# Designing a minibinder for a bacterial SnoaL-like protein

The target is a bacterial SnoaL-like domain-containing protein.

Target sequence: MTYQTPLSTSDRFEIVEQLNLHQRYIDNDASLASAQTYIGLYWPEAEFSVKDIRENVFRGVDGLKQLYDYAHSVFPLHLMRHALGTFVIDGGDNLAHVEWNWIVTWKAEKQGVVSTGTYTDRFEKRDGVWKCLSRASNVDPNWPADLFQPWVDRQETTFKAS

Starting binder sequence: MAVSEEEKKIIREYAKRIAESDDPEKVLKELAEKLGMESPDQLLSLRNALKFSKIRAKEDPELALKELIENFEMILSFLRDAFGDKFGRRRR

All structures and binding effects here are model predictions, so experiments might tell a different story.

## The C-terminal end of helix 4

Problem: What happens when p.Leu79Met puts a longer, unbranched side chain in the binder's fourth helix?

Solution: The edit is predicted to boost binding. The binder's leucine rests against target Pro76, and methionine keeps that contact while also reaching the target's own Leu79. Both target residues offer nonpolar surface in a loop, and a flexible chain probably spans them more easily. This variant becomes the parent, the best design so far and the basis for further edits.

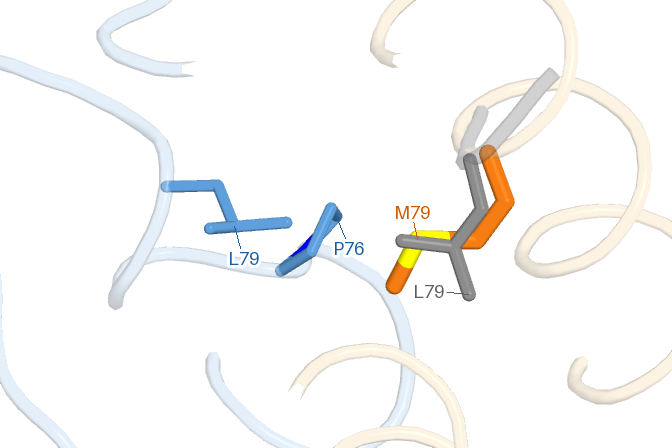
The p.Leu79Met edit beside target Pro76 and Leu79, with the old side chain gray, the new one orange and target residues blue. In every panel, a dashed line is a polar contact in that particular model; the text follows the consensus of the predictions, so the two can differ.

Problem: How does methionine fare one position earlier, in p.Phe78Met?

Solution: Computed binding goes down. The binder's Phe78 sits in a hydrophobic pocket lined by target Phe75, Pro76, Met80, Trp106, Leu147 and Phe148. Methionine loses touch with Met80, Trp106 and Phe148, and the hydrogen bond from binder Asp81 to Trp106 also disappears. A slender chain apparently cannot fill the space as a broad ring does. The parent keeps Phe78.

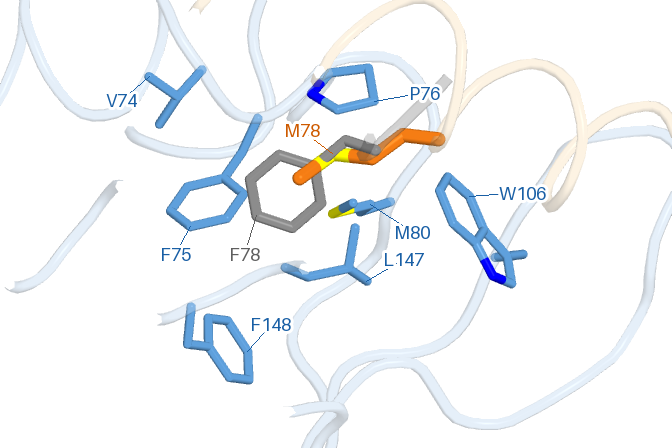
The p.Phe78Met edit among target Phe75, Pro76, Met80, Trp106, Leu147 and Phe148.

## The middle of helix 4 and the start of helix 3

Problem: What is the effect of p.Asn71Trp, midway along the binder's helix 4?

Solution: Predicted affinity is far lower. In the parent, Asn71 hydrogen-bonds to target Ser73 and Arg154. With tryptophan, the binder cannot be placed on the target with confidence, so there are no reliable new contacts to read. Plausibly the bulky indole neither fits here nor replaces the small amide's polar bonds. The edit is dropped.

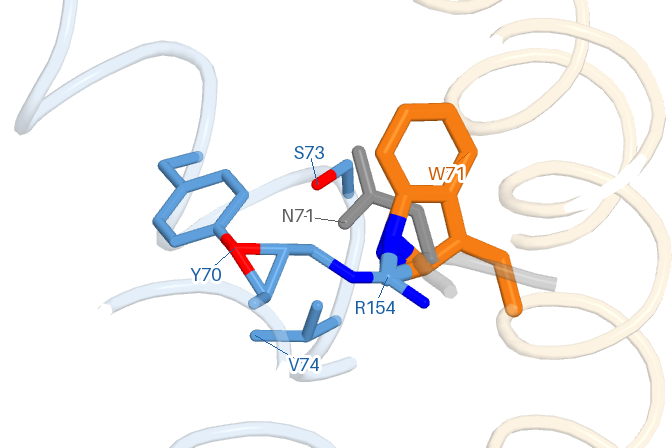
The p.Asn71Trp edit near target Tyr70, Ser73, Val74 and Arg154.

Problem: What follows from p.Asp41Val, which removes a charge from the binder's helix 3?

Solution: This variant is expected to be a much weaker binder. Asp41 lies against target His78 and Leu79 and makes a backbone hydrogen bond with His78. Valine leaves the binding arrangement uncertain. It retains a backbone, of course, so the cause is unclear, though aspartate may help hold the start of the helix in shape. Asp41 stays.

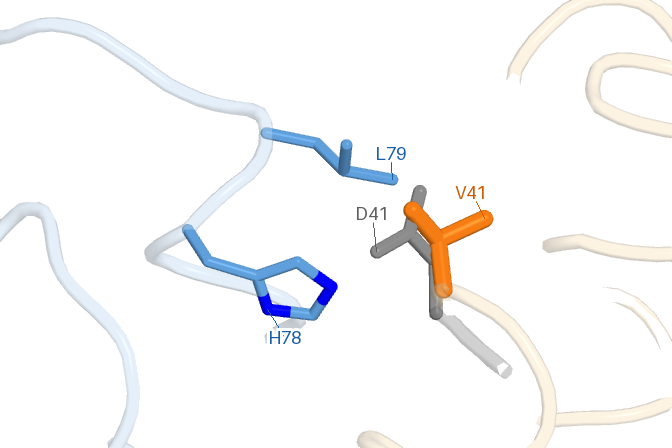
The p.Asp41Val edit beside target His78 and Leu79.

Problem: Does moving a methyl branch matter, as p.Leu44Ile does a turn further along helix 3?

Solution: The edit is computed to be favorable. Leucine and isoleucine both lean on target Asp29 and His78, so the contacts alone do not explain the gain. Branching nearer the backbone may simply give a closer fit. The new parent carries Ile44 along with Met79.

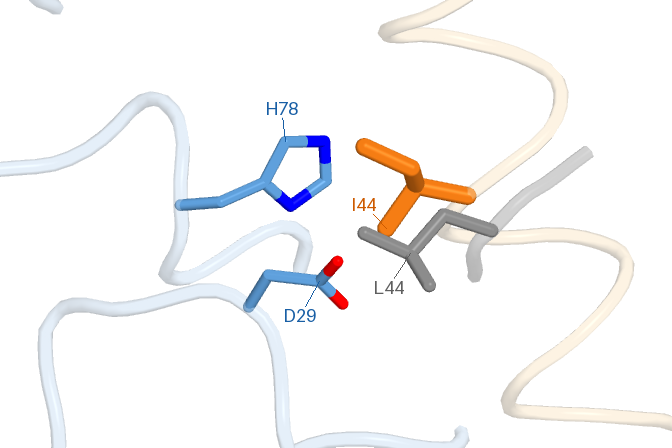
The p.Leu44Ile edit with target Asp29 and His78.

## The phenylalanines of helix 4

Problem: How does the binder respond to a smaller, polar ring, with p.Phe78His?

Solution: Predicted affinity is lower. Histidine gains a hydrogen bond to the backbone of target Val74 and still meets Phe75, Pro76, Trp106 and Leu147, but it no longer reaches Met80 or Phe148. As with methionine, the pocket looks underfilled, and the new bond seems too little compensation for burying a polar group. The parent is unchanged.

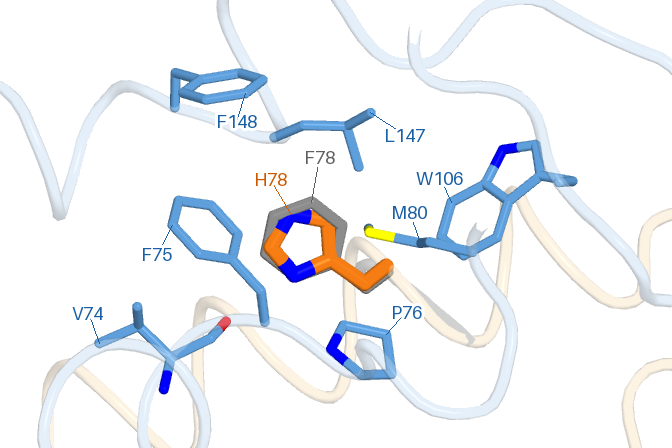
The p.Phe78His edit among target Val74, Phe75, Pro76, Met80, Trp106, Leu147 and Phe148.

Problem: What comes of trading an aromatic side chain for an aliphatic one at the end of the helix, with p.Phe83Leu?

Solution: Computed binding goes down sharply. The binder's Phe83 lies against target Leu79 and Glu109, whereas leucine only grazes Ala108 and Glu109. The backbone-to-backbone hydrogen bond between binder Ala82 and target Glu109 is lost too. The larger ring probably braces the helix end against the target's loops, supporting its neighbor's bond. Phe83 is retained.

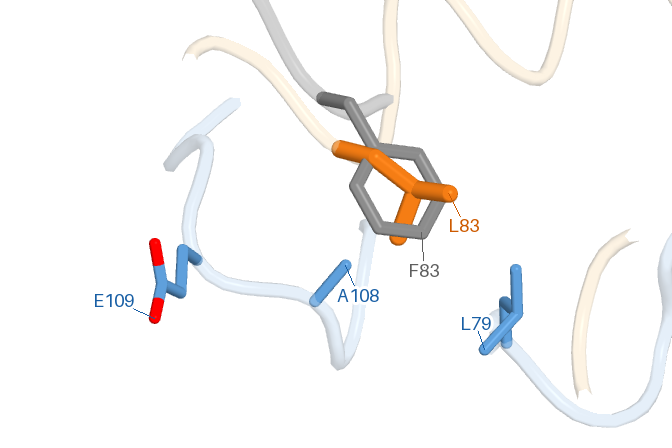
The p.Phe83Leu edit near target Leu79, Ala108 and Glu109.

## Along helix 3

Problem: What does p.Arg56Leu do, late in the binder's helix 3?

Solution: Predicted affinity is essentially unchanged. Arginine only brushes target Thr158, and leucine finds no lasting partner. A salt bridge appears elsewhere, between binder Glu67 and target Arg154, without a net benefit. Position 56 seems too peripheral to matter much, and the parent keeps its arginine.

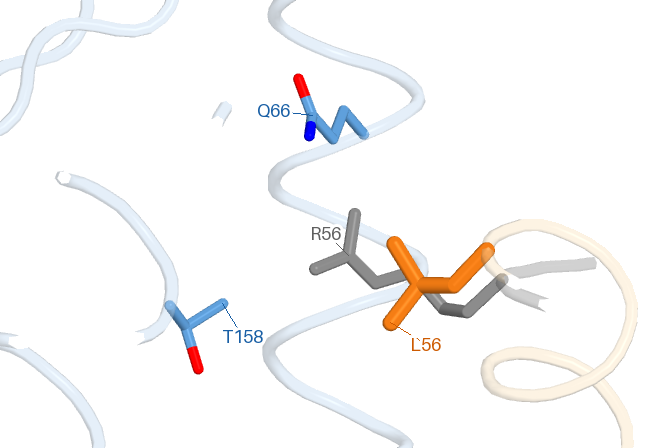
The p.Arg56Leu edit with target Gln66 and Thr158.

Problem: How does p.Asn48Tyr play out in the middle of the same helix?

Solution: It is predicted to diminish binding greatly. The parent's Asn48 makes only glancing contact with target Ala30, His72 and Ser73. Tyrosine presses against Asp29 and Ala30 and hydrogen-bonds to the Ala30 backbone, while binder Met74 picks up target Phe75. However, binder Ala82 loses its backbone bond to target Glu109, and binder Phe83 leaves target Leu79. The ring may shift the whole binder, buying local contacts at the expense of distant ones. It is not carried forward.

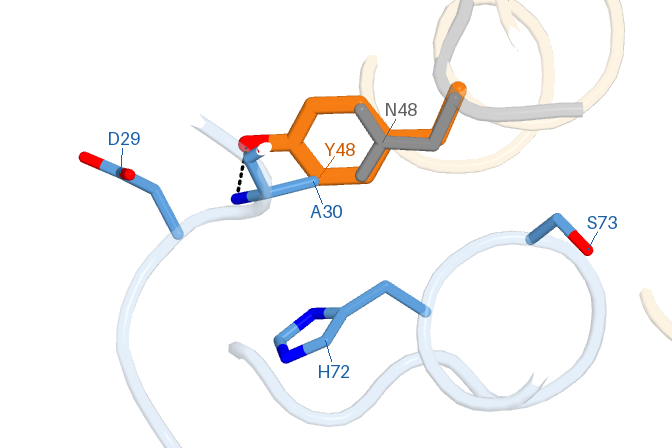
The p.Asn48Tyr edit near target Asp29, Ala30, His72 and Ser73.

Problem: And what if that side chain shrinks, with p.Asn48Ala?

Solution: The edit is computed to be unfavorable, though less so than tyrosine. Alanine settles against target His72 but gives up the light contacts with Ala30 and Ser73. These small differences hardly account for the result, although asparagine's polar amide may suit the surroundings better than a methyl group. Asn48 remains.

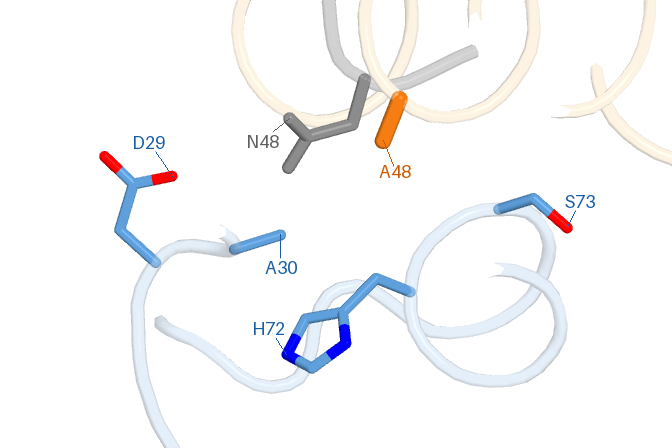
The p.Asn48Ala edit near target Asp29, Ala30, His72 and Ser73.

## Across helices 3 and 4

Problem: What is the consequence of p.Met74Tyr, in the binder's helix 4?

Solution: Predicted affinity falls a long way. The binder's Met74 nestles among target Val74, Pro150 and Trp151. Tyrosine keeps Val74 and Pro150, adds Phe75 and Leu147, and hydrogen-bonds to the Leu147 backbone, but it loses Trp151. Added contacts need not mean a better fit: a rigid ring with a polar tip probably conforms less well to this nonpolar patch. The parent retains methionine.

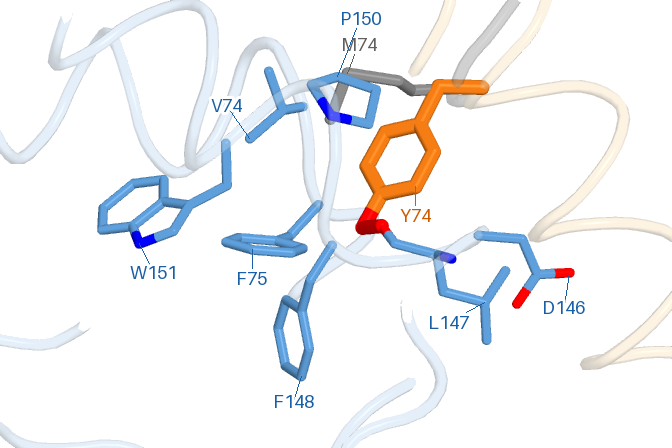
The p.Met74Tyr edit among target Val74, Phe75, Leu147, Pro150 and Trp151.

Problem: Back on helix 3, how does a long, positively charged side chain behave in p.Asn48Arg?

Solution: This variant is expected to be a weaker binder. Where asparagine skims the surface, arginine lies along target Ala30 and His72 and hydrogen-bonds to His78. Those gains do not explain a loss, but immobilizing a long, charged chain may cost more than it returns. Together with tyrosine and alanine, this suggests a site suited to a modest polar residue, and Asn48 stays.

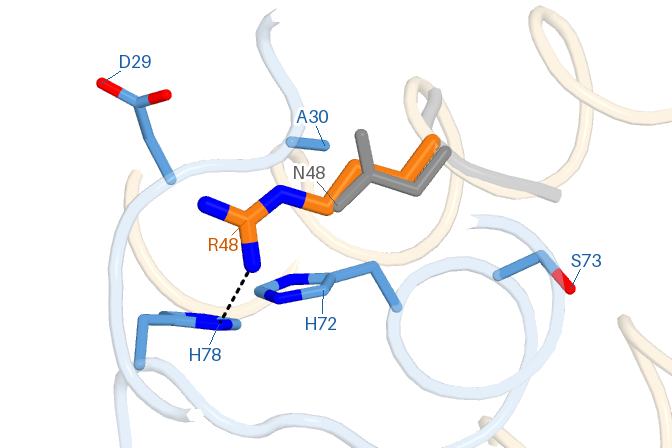
The p.Asn48Arg edit near target Ala30, His72, Ser73 and His78.

Problem: What difference does a hydroxyl group make, in the binder's p.Phe78Tyr?

Solution: The edit is computed to be strongly unfavorable. Tyrosine keeps most of phenylalanine's partners but loses target Phe148, and its hydroxyl finds no hydrogen bond to the target. Nearby, binder Ala82 loses its backbone bond to target Glu109, and binder Lys86 no longer rests against that residue. The pocket seems to need a snug, wholly nonpolar ring: methionine and histidine underfill it, while tyrosine may push the helix out of place. Phe78 is kept.

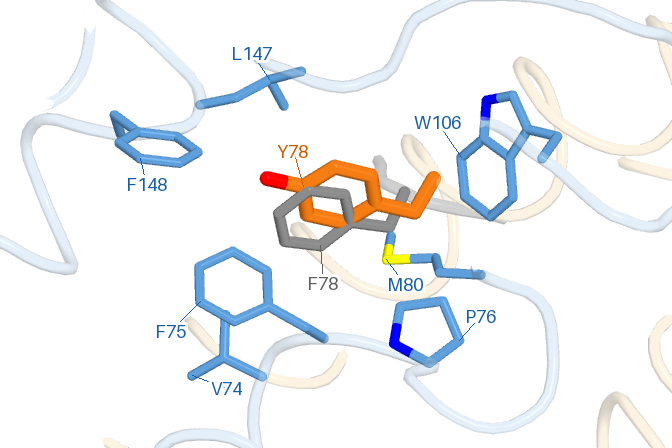
The p.Phe78Tyr edit among target Phe75, Pro76, Met80, Trp106, Leu147 and Phe148.

Problem: How does a polar amide compare with a hydrocarbon on helix 3, in p.Ile44Asn?

Solution: Computed binding drops steeply. The binder's isoleucine contacts both target Asp29 and His78, while asparagine only just reaches Asp29. Although these target residues are polar, the imidazole face and the aspartate's carbon atoms can support nonpolar packing. That would explain why both leucine and isoleucine outdo asparagine. Ile44 stays in the parent.

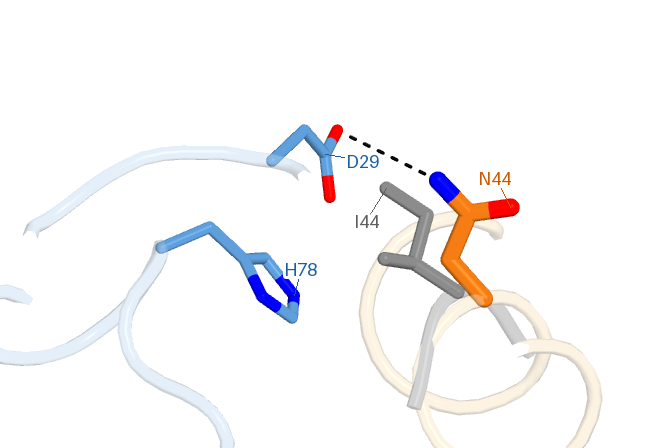
The p.Ile44Asn edit with target Asp29 and His78.

Problem: What happens when p.Glu70Phe exchanges a charge for a ring in the binder's helix 4?

Solution: Predicted affinity is higher. Glu70 forms a salt bridge with target Arg154, which phenylalanine replaces with packing against Pro150, Trp151 and Arg154 itself. Elsewhere, binder Lys8 gains a salt bridge to target Asp153, and binder Asn71 draws close to target Ser73 and Val74. An exposed salt bridge competes with water, so covering proline and tryptophan with a ring is probably worth more. This variant becomes the parent.

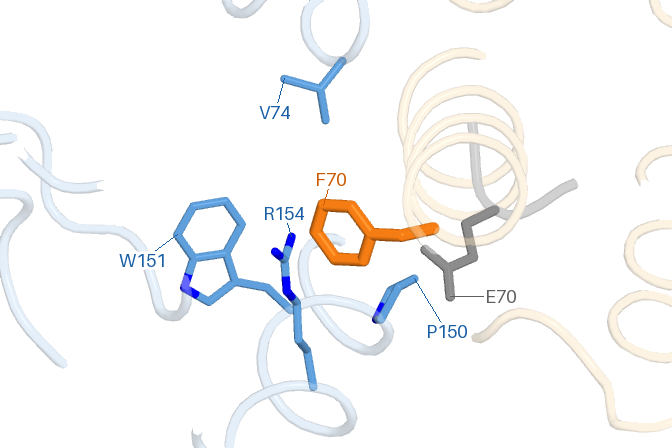
The p.Glu70Phe edit near target Val74, Pro150, Trp151 and Arg154.

## The whole interface

The best design overall carries p.Leu44Ile + p.Glu70Phe + p.Leu79Met. It is expected to be a much stronger binder than the starting design, and its interface is predicted with confidence.

Final binder sequence: MAVSEEEKKIIREYAKRIAESDDPEKVLKELAEKLGMESPDQLISLRNALKFSKIRAKEDPELALKELIFNFEMILSFMRDAFGDKFGRRRR

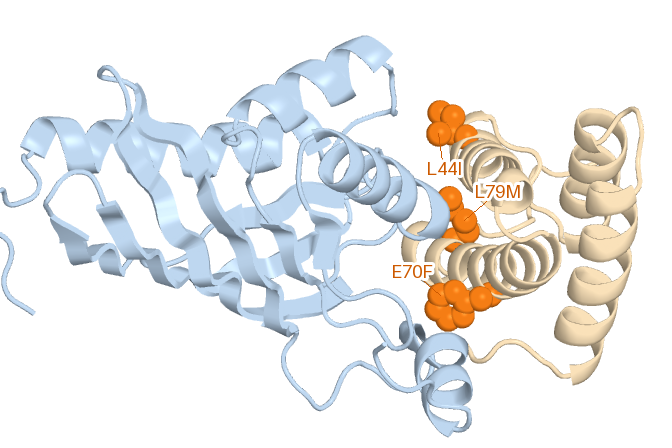
The final complex, with the target pale blue, the binder pale orange and the side chains changed by p.Leu44Ile + p.Glu70Phe + p.Leu79Met as orange spheres.

The predictions favor a largely nonpolar face on the binder's helix 4. Phe78 fills the pocket between target Phe75, Trp106 and Phe148, Phe70 and Met74 cover target Pro150 and Trp151, and Met79 and Phe83 meet target Leu79. A compact polar Asn71 bonds to target Ser73. Binder Asp81, Ala82 and Lys86, never edited here, add polar links to target Trp106, Glu109 and Lys110.

On the binder's helix 3, they favor aspartate at 41 and a branched hydrophobic residue at 44, both against target His78, with a modest polar side chain at 48. Position 56 appears indifferent to the swap tried.

They disfavor added bulk at binder positions 48, 71 and 74, valine at 41, a small polar residue at 44, and replacing the phenylalanines at 78 and 83. Above all, they caution against edits that disturb the backbone pairing of binder Ala82 with target Glu109, even when new contacts form elsewhere.